The surface that this binder covered on ribosome-recycling factor from Lactiplantibacillus plantarum was built around two short stretches of strand and the turn between them, with helical residues and a second loop alongside. It offered two tyrosines, a phenylalanine and a methionine, set among smaller and more polar residues. The binder was a helical minibinder of 67 residues.

Target sequence: MAITEPILKEAQERMKKAEAALQRELGNIRAGRANASLLNRISADYYGAQTPLNQMAAITVPEPRVLMVTPFDKSALKEIEKAILASDLGISPANDGSAIRLVIPQLTEERRKELAKDVKAEGERAKVAVRNVRRDAMEALKKGHKDGQFTDDQLHQLEDQAQKLTDQAGKDVDAIVADKEKEILEG

Starting binder sequence: SDEEEEELVRLLAHLLRAYIRQLENGEDPEVIERRLRRAAKDFKDIDDGIYRAVLRLMKELERAIEQ

Predicted starting complex, target first:
């Protein structure tokens, strides 16, 4: 569907922003599996220079809920441990003198159901935002028609396009929610 | 092993770049020099090839400080 009307282009952009915001909110919900990206934002002091962990250690996943951090220079072990403890990760590192082991807590069935409800609630908030964008677009189209910018036929065509945008955004929201629910309940 | 030495060399290159940025940002050169000397001493005990790389980095840092 080719969108040429500025009012509808703005509506489309605002709906995409609502979908992106939903993706970001759901991305903050951890599903309980280990992956090296969990450590991407952590840096440790190495001889007075803040150094990203992935530049000073091999980060591996030997088991589904276990991260292993093996420093290239073993003298960095204590600073890496300190950096992990000081981070927002919320996982206590186990230092064996050679490597640091992080065990990602498994989510209980009760907690998974609770998080799934939170995911659905975020989806409903996104749908409210999409409906608000549709309302604003419909009002702008009707004002343009009243001001003589659109014929009756053009207004109906533009209103149909606005509804199709809204329907697609709703489907996008549903898919985003369903994918995250599946990750949480099956993870 | 050769792979572990390569990772250490990359780590040392990162350290040098960090020290240069710190000097450019106005960090005290004497503090930076002490940090580099501490690293050089530690690496002398670990691997001779890495120690030589640190010594080259020290000389380059000293030249940058004098300018």
């Amino acid at each position: 569907m080719a969108i040429t009307e500025p009012i509808l282009k703005e509506a489309q952009e605002r709906m995409k922003k609502a979908e992106a915001a939903l993706q970001r909110e759901l991305g903050n919900i951890r599903a309980g599996r280990a992956n090296a990206s969990l450590l991407n934002r952590i840096s440790a002091d190495y001889y007075g220079a803040q150094t990203p962990l992935n530049q000073m250690a091999a980060i591996t996943v030997p088991e589904p809920r276990v991260l292993m951090v093996t420093p290239f220079d073993k003298s960095a072990l204590k600073e890496i441990e300190k950096a992990i403890l000081a981070s927002d990760l919320g996982i206590s590192p186990a230092n064996d003198g050679s490597a640091i082991r992080l065990v990602i807590p498994q989510l209980t069935e009760e907690r998974r159901k609770e998080l799934a409800k939170d995911v659905k609630a975020e989806g409903e908030r996104a749908k409210v935002a999409v409906r608000n964008v549709r309302r604003d677009a419909m009002e702008a189209l009707k004002k343009g028609h009243k001001d003589g910018q659109f014929t009756d036929d053009q207004l109906h065509q533009l209103e149909d396009q606005a509804q199709k945008l809204t329907d697609q955004a709703g489907k996008d929201v549903d898919a985003i929610v369903a994918d995250k629910e599946k990750e949480i309940l099956e993870g | 092993s050769d792979e572990e030495e390569e990772e250490l060399v990359r780590l040392l290159a990162h350290l040098l770049r960090a020290y240069i940025r710190q000097l450019e940002n106005g960090e005290d050169p004497e503090v930076i020099e002490r940090r580099l000397r501490r690293a050089a001493k530690d690496f002398k005990d670990i691997d001779d090839g890495i120690y030589r790389a640190v010594l080259r980095l020290m000389k380059e840092l000293e030249r940058a400080i004098e300018q």

All structures and binding effects described here were predicted by computation, and none was measured in a laboratory.

Two binder helices met the target. On the first, E7 and L8 lay against target F72, L11 against target Y46 and M56, H14 against target T51 and Q55, and L15 against target Y47. Further along, binder Y19 and Q22 formed hydrogen bonds to the backbone of the target's turn, at Y47 and G48 respectively. From the second helix, R35, R38, A39 and D42 gathered around target Y47. Each mutant was compared with the reference, meaning the best design up to that point, which at first was the starting binder.

The swap D42H was predicted to strengthen binding greatly. On the second helix, the aspartate had touched target Y47 and formed a hydrogen bond with it. The histidine instead rested against target S75, while binder F43 gained a contact with target Y46. The new packing may have helped, as may the removal of a negative charge near target D73. This mutant became the reference.

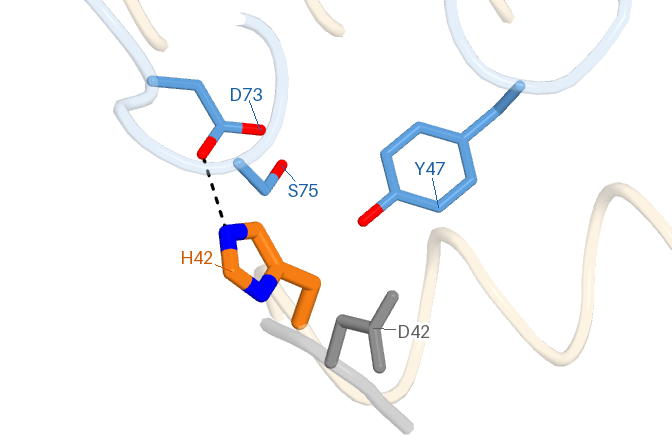
D42H beside target Y47, D73 and S75, with the old side chain in gray, the new one in orange and target residues in blue. Each close-up shows one of several predicted models, with close polar atoms joined by dashes; the text goes by what most predictions agree on, which may be fewer bonds.

R35W brought a large predicted loss. The arginine had lain along target Y47 and G48, and with tryptophan there the binder could not be placed reliably. A flexible arginine can follow the contour of a tight turn, which a broad, rigid indole perhaps could not. The swap was dropped.

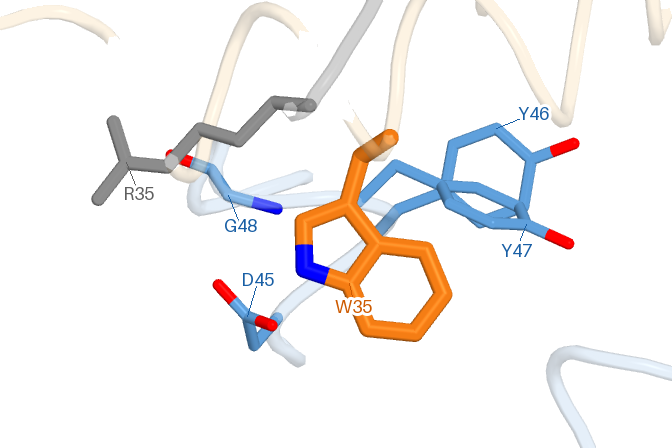
R35W laid onto the earlier design's pose, with target D45, Y46, Y47 and G48.

With H14Y, on the first helix, predicted binding was improved. In the reference the histidine only grazed target Q55, whereas the tyrosine spread across target T51, P52 and Q55. Aromatic rings often sit well against proline, and the wider coverage probably outweighed the loss of the contact between binder H42 and target S75. The new reference carried H14Y+D42H.

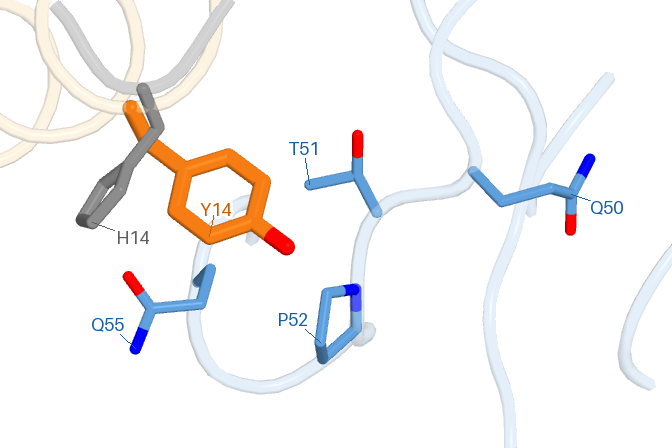
H14Y with target Q50, T51, P52 and Q55.

R38Y was predicted to be neutral and was not kept. Both side chains leaned on target Y47 from the second helix, which suggested that an aromatic ring could stand in for arginine here and that the positive charge was dispensable.

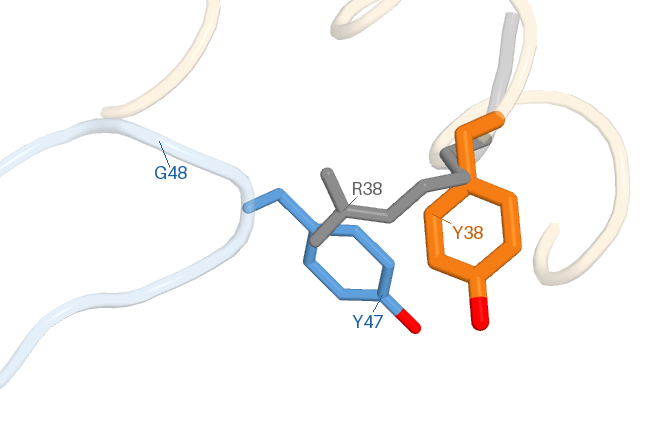
R38Y near target Y47 and G48.

L15M left predicted binding unchanged. Methionine, another nonpolar residue of similar size, met target Y46 and Y47 as leucine had. Binder H42 picked up a contact with target S75, and binder F43 one with target D73, but these brought no evident benefit, and the reference kept its leucine.

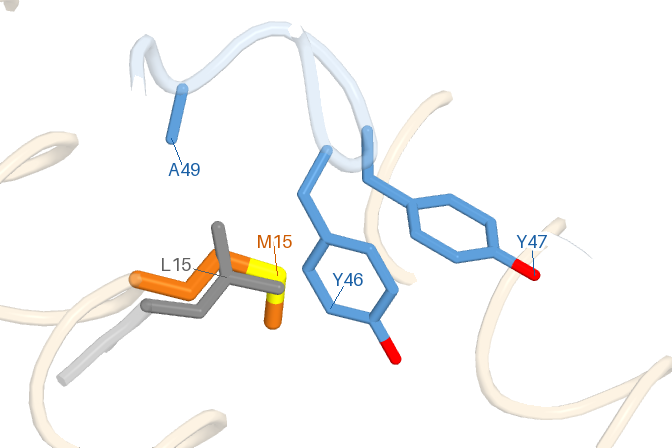
L15M with target Y46, Y47 and A49.

The double mutant E7K+L15K was predicted to be strongly deleterious. Binder E7 had rested on target F72, and L15 on the two target tyrosines, but the mutant had no dependable bound arrangement. Burying a lysine's charge at position 15 was a plausible cause, although the effects of the two swaps could not be separated. Neither was retained.

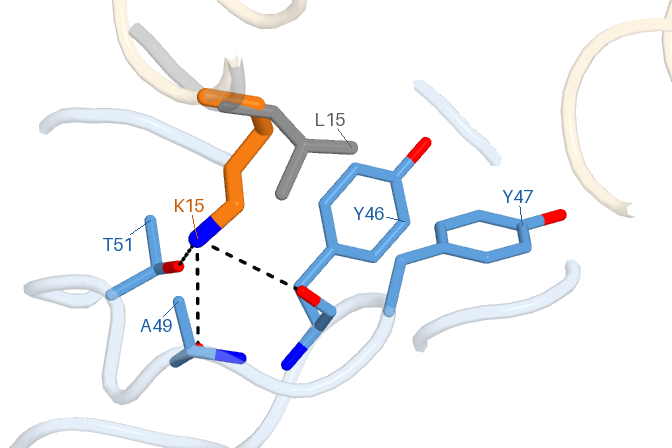
The L15K swap with target Y46, Y47, A49 and T51.

For L8F+R35Y, predicted binding was sharply reduced. Binder L8 had made only light contact with target Y46, F72 and D73, and R35 had lain against target G48. How the mutant would sit was uncertain. An aromatic ring at position 35 recalled R35W, but the larger residue at position 8 could also have caused crowding. The reference stood.

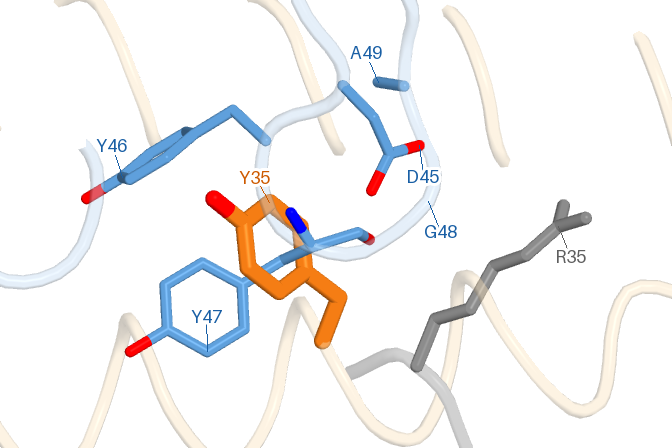
R35Y superimposed on the earlier design's pose, with target D45 through A49.

Y19M+H42Y was predicted to weaken binding greatly. Methionine could not reproduce the hydrogen bond from binder Y19 to the backbone of target Y47, and it scarcely reached that residue. In the current reference, binder H42 formed a hydrogen bond to target Y47 and touched both Y47 and D73, while tyrosine kept only the D73 contact. Both swaps thus loosened the hold on target Y47, which may explain the loss without singling out either. The pair was discarded.

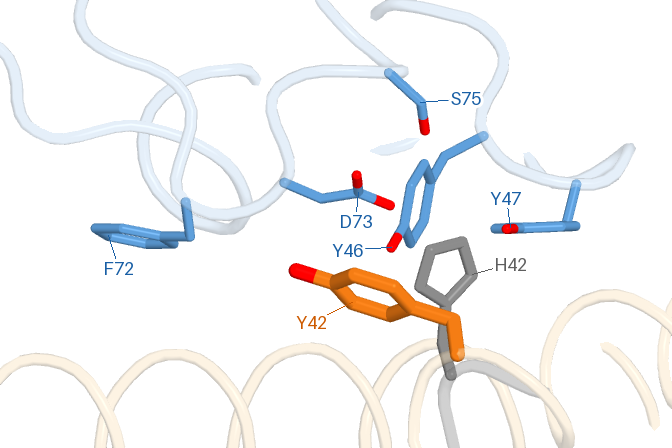
The H42Y swap among target Y46, Y47, F72, D73 and S75.

A large predicted loss followed Q22R. Arginine preserved the glutamine's hydrogen bond to the backbone of target G48, yet binder R38 and H42 both lost their packing against target Y47, while binder F43 gained a contact with target D73. The longer, charged side chain on the first helix may have shifted how the second helix sat, so a swap's cost need not appear at its own position. The reference did not change.

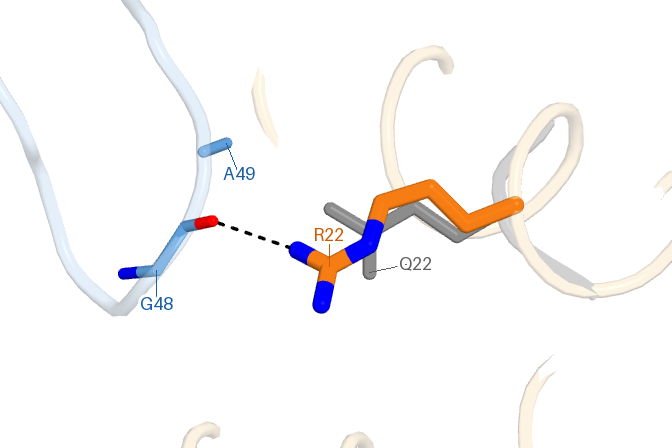
Q22R next to target G48 and A49.

L8F+L15N was predicted to be highly deleterious and was set aside. The leucines had supplied a light touch around target F72 and firmer packing against target Y46 and Y47, and without them no trustworthy complex emerged. A polar amide may have been poorly suited to lie between the tyrosine rings. However, L8F had now appeared in two large losses without being tested alone, so it was also suspect.

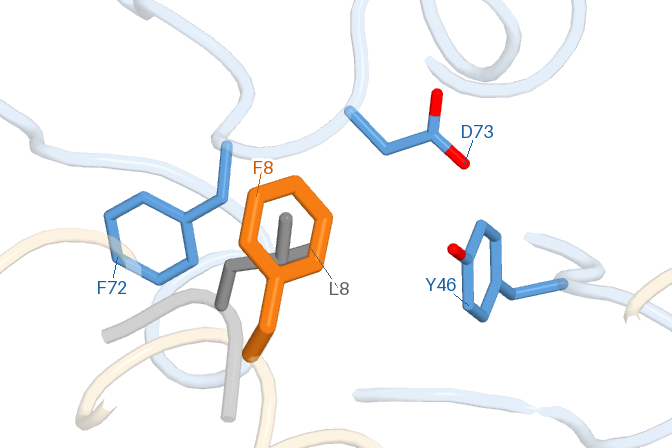
The L8F swap with target Y46, F72 and D73.

E7D made no appreciable difference to predicted binding. The shorter aspartate kept both the negative charge and the contact with target F72, so the extra reach of glutamate seemed to matter little. The swap was not carried forward.

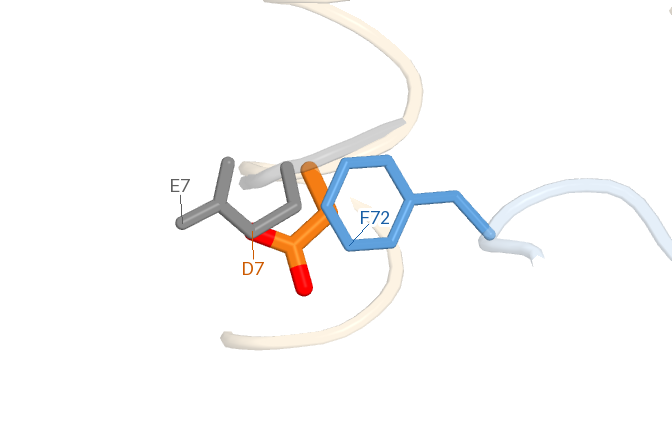
E7D beside target F72.

Predicted binding was also unchanged by Y19F. Removing the hydroxyl removed the hydrogen bond to the backbone of target Y47, but the ring settled against that residue, and binder H42 gained a hydrogen bond to target S75. Either the original bond was worth little or the new contacts made up for it. Tyrosine stayed in the reference.

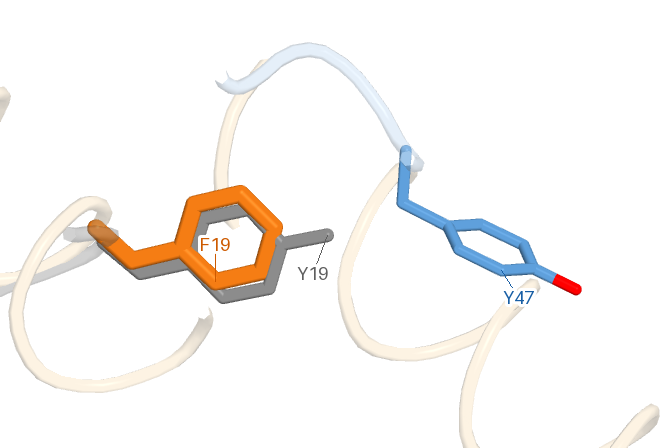
Y19F beside target Y47.

R35I was predicted to weaken binding severely and was dropped. Arginine had covered target G48, and the isoleucine mutant found no convincing position on the target. Since a compact branched residue fared as poorly as tryptophan, bulk alone was an unlikely explanation. The position seemed to need arginine's reach, flexibility or charge, the last perhaps because target D45 lay nearby.

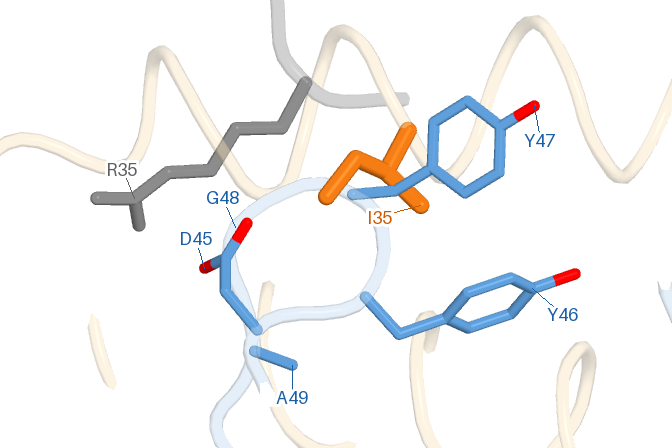
R35I laid onto the earlier design's pose, with target D45 through A49.

With Y19D, predicted binding was reduced. The short aspartate lost the backbone hydrogen bond and hardly met target Y47. Binder H42 gained the same hydrogen bond to target S75 as in Y19F, so the contrast between those mutants pointed to the value of the ring, or to the cost of a carboxylate beside the turn. The reference was retained.

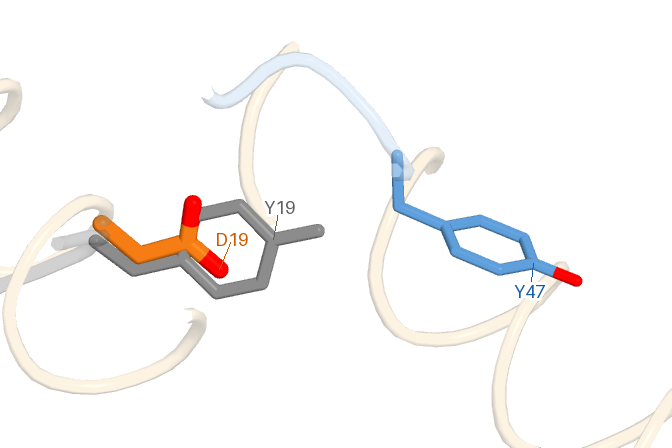
Y19D with target Y47.

L15T was neutral in the predictions and was not adopted. Threonine only brushed target Y46 and A49, where leucine had pressed against both tyrosines. Binder F43 gained a contact with target D73, and binder H42 lost its packing against target Y47. Evidently a large nonpolar side chain was not essential at position 15, so the earlier losses with lysine and asparagine more likely reflected their greater polarity or their partner swaps.

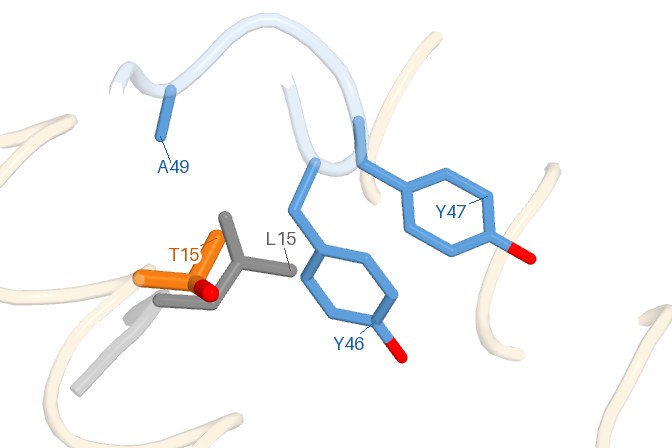
L15T with target Y46, Y47 and A49.

Y14W gave neither a predicted gain nor a loss. Tryptophan covered target T51, P52 and Q55 just as tyrosine did, suggesting that one six-membered ring already used the available surface. The reference kept Y14.

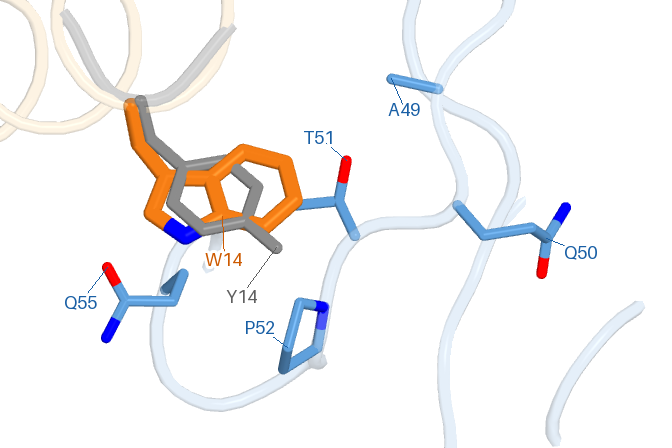
Y14W with target A49, Q50, T51, P52 and Q55.

Y14E+A18M greatly reduced predicted binding. Binder Y14 had covered the patch around target P52, and A18 had been just within reach of target A49, but the mutant's placement was too uncertain to assign contacts. Glutamate may have forfeited the aromatic packing, methionine may have crowded a space suited to alanine, or both. Neither swap was kept.

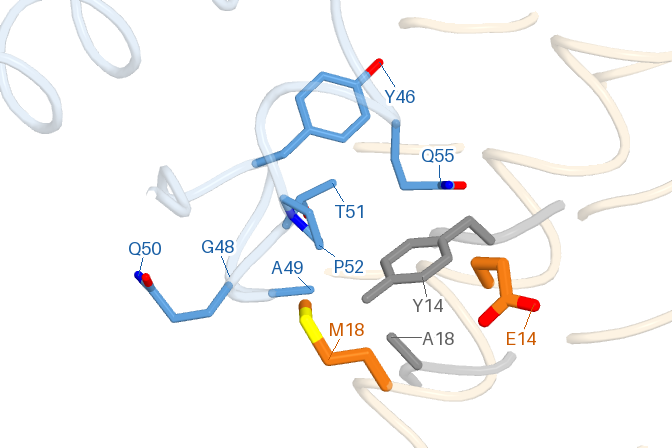
Y14E+A18M overlaid on the earlier design's pose, with target residues including A49, T51, P52 and Q55.

E7G+Q22M was predicted to be beneficial. Glycine gave up most of the contact with target F72, and methionine only skimmed target G48, without the glutamine's hydrogen bond. On the second helix, binder H42 traded its packing against target Y47 for target S75, and binder F43 gained target D73. The contacts did not readily explain the gain, since both swapped residues touched less and similar gains on the second helix had accompanied the neutral L15M. Neither swap could be credited alone, and both entered the reference.

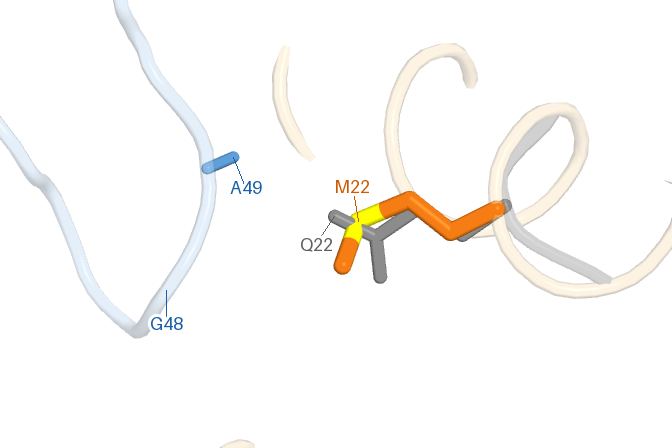
The Q22M swap near target G48 and A49.

The best design overall was therefore E7G+H14Y+Q22M+D42H. Its predicted binding was greatly improved over the start, and its interface was modelled with confidence.

Final binder sequence: SDEEEEGLVRLLAYLLRAYIRMLENGEDPEVIERRLRRAAKHFKDIDDGIYRAVLRLMKELERAIEQ

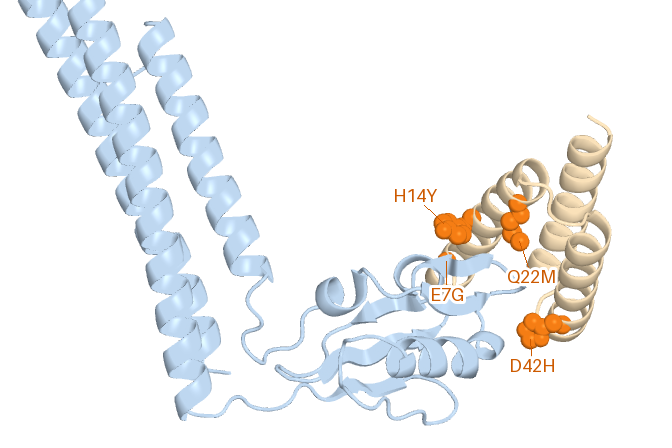
The whole final complex, with the target in pale blue, the binder in pale orange and the side chains that differ from the start as orange spheres.

Taken together, the predictions favored a binder that surrounded the target's turn at Y47 and G48 and extended onto the patches on either side. At the turn, they favored arginine at binder position 35 and an aromatic ring at 19, supported by binder L15, R38 and A39. Position 15 also accepted methionine or threonine, and position 38 accepted tyrosine. Over target T51, P52 and Q55, they favored tyrosine or tryptophan at binder position 14. Toward target D73 and S75, they preferred histidine to aspartate at binder position 42, with F43 beside it. Binder L8 and L11 supplied nonpolar contact with target F72, Y46 and M56, although neither was varied alone, and binder G7 and M22 were favored as a pair.

The single swaps to avoid, by these predictions, were tryptophan or isoleucine at binder position 35, arginine at 22 and aspartate at 19. Double mutants gave less certain warnings, chiefly against lysine or asparagine at 15, glutamate at 14, added bulk at 8 or 18, and methionine at 19 combined with tyrosine at 42. Suitable side-chain shape and charge around the target's turn appeared to count for more than preserving any one hydrogen bond.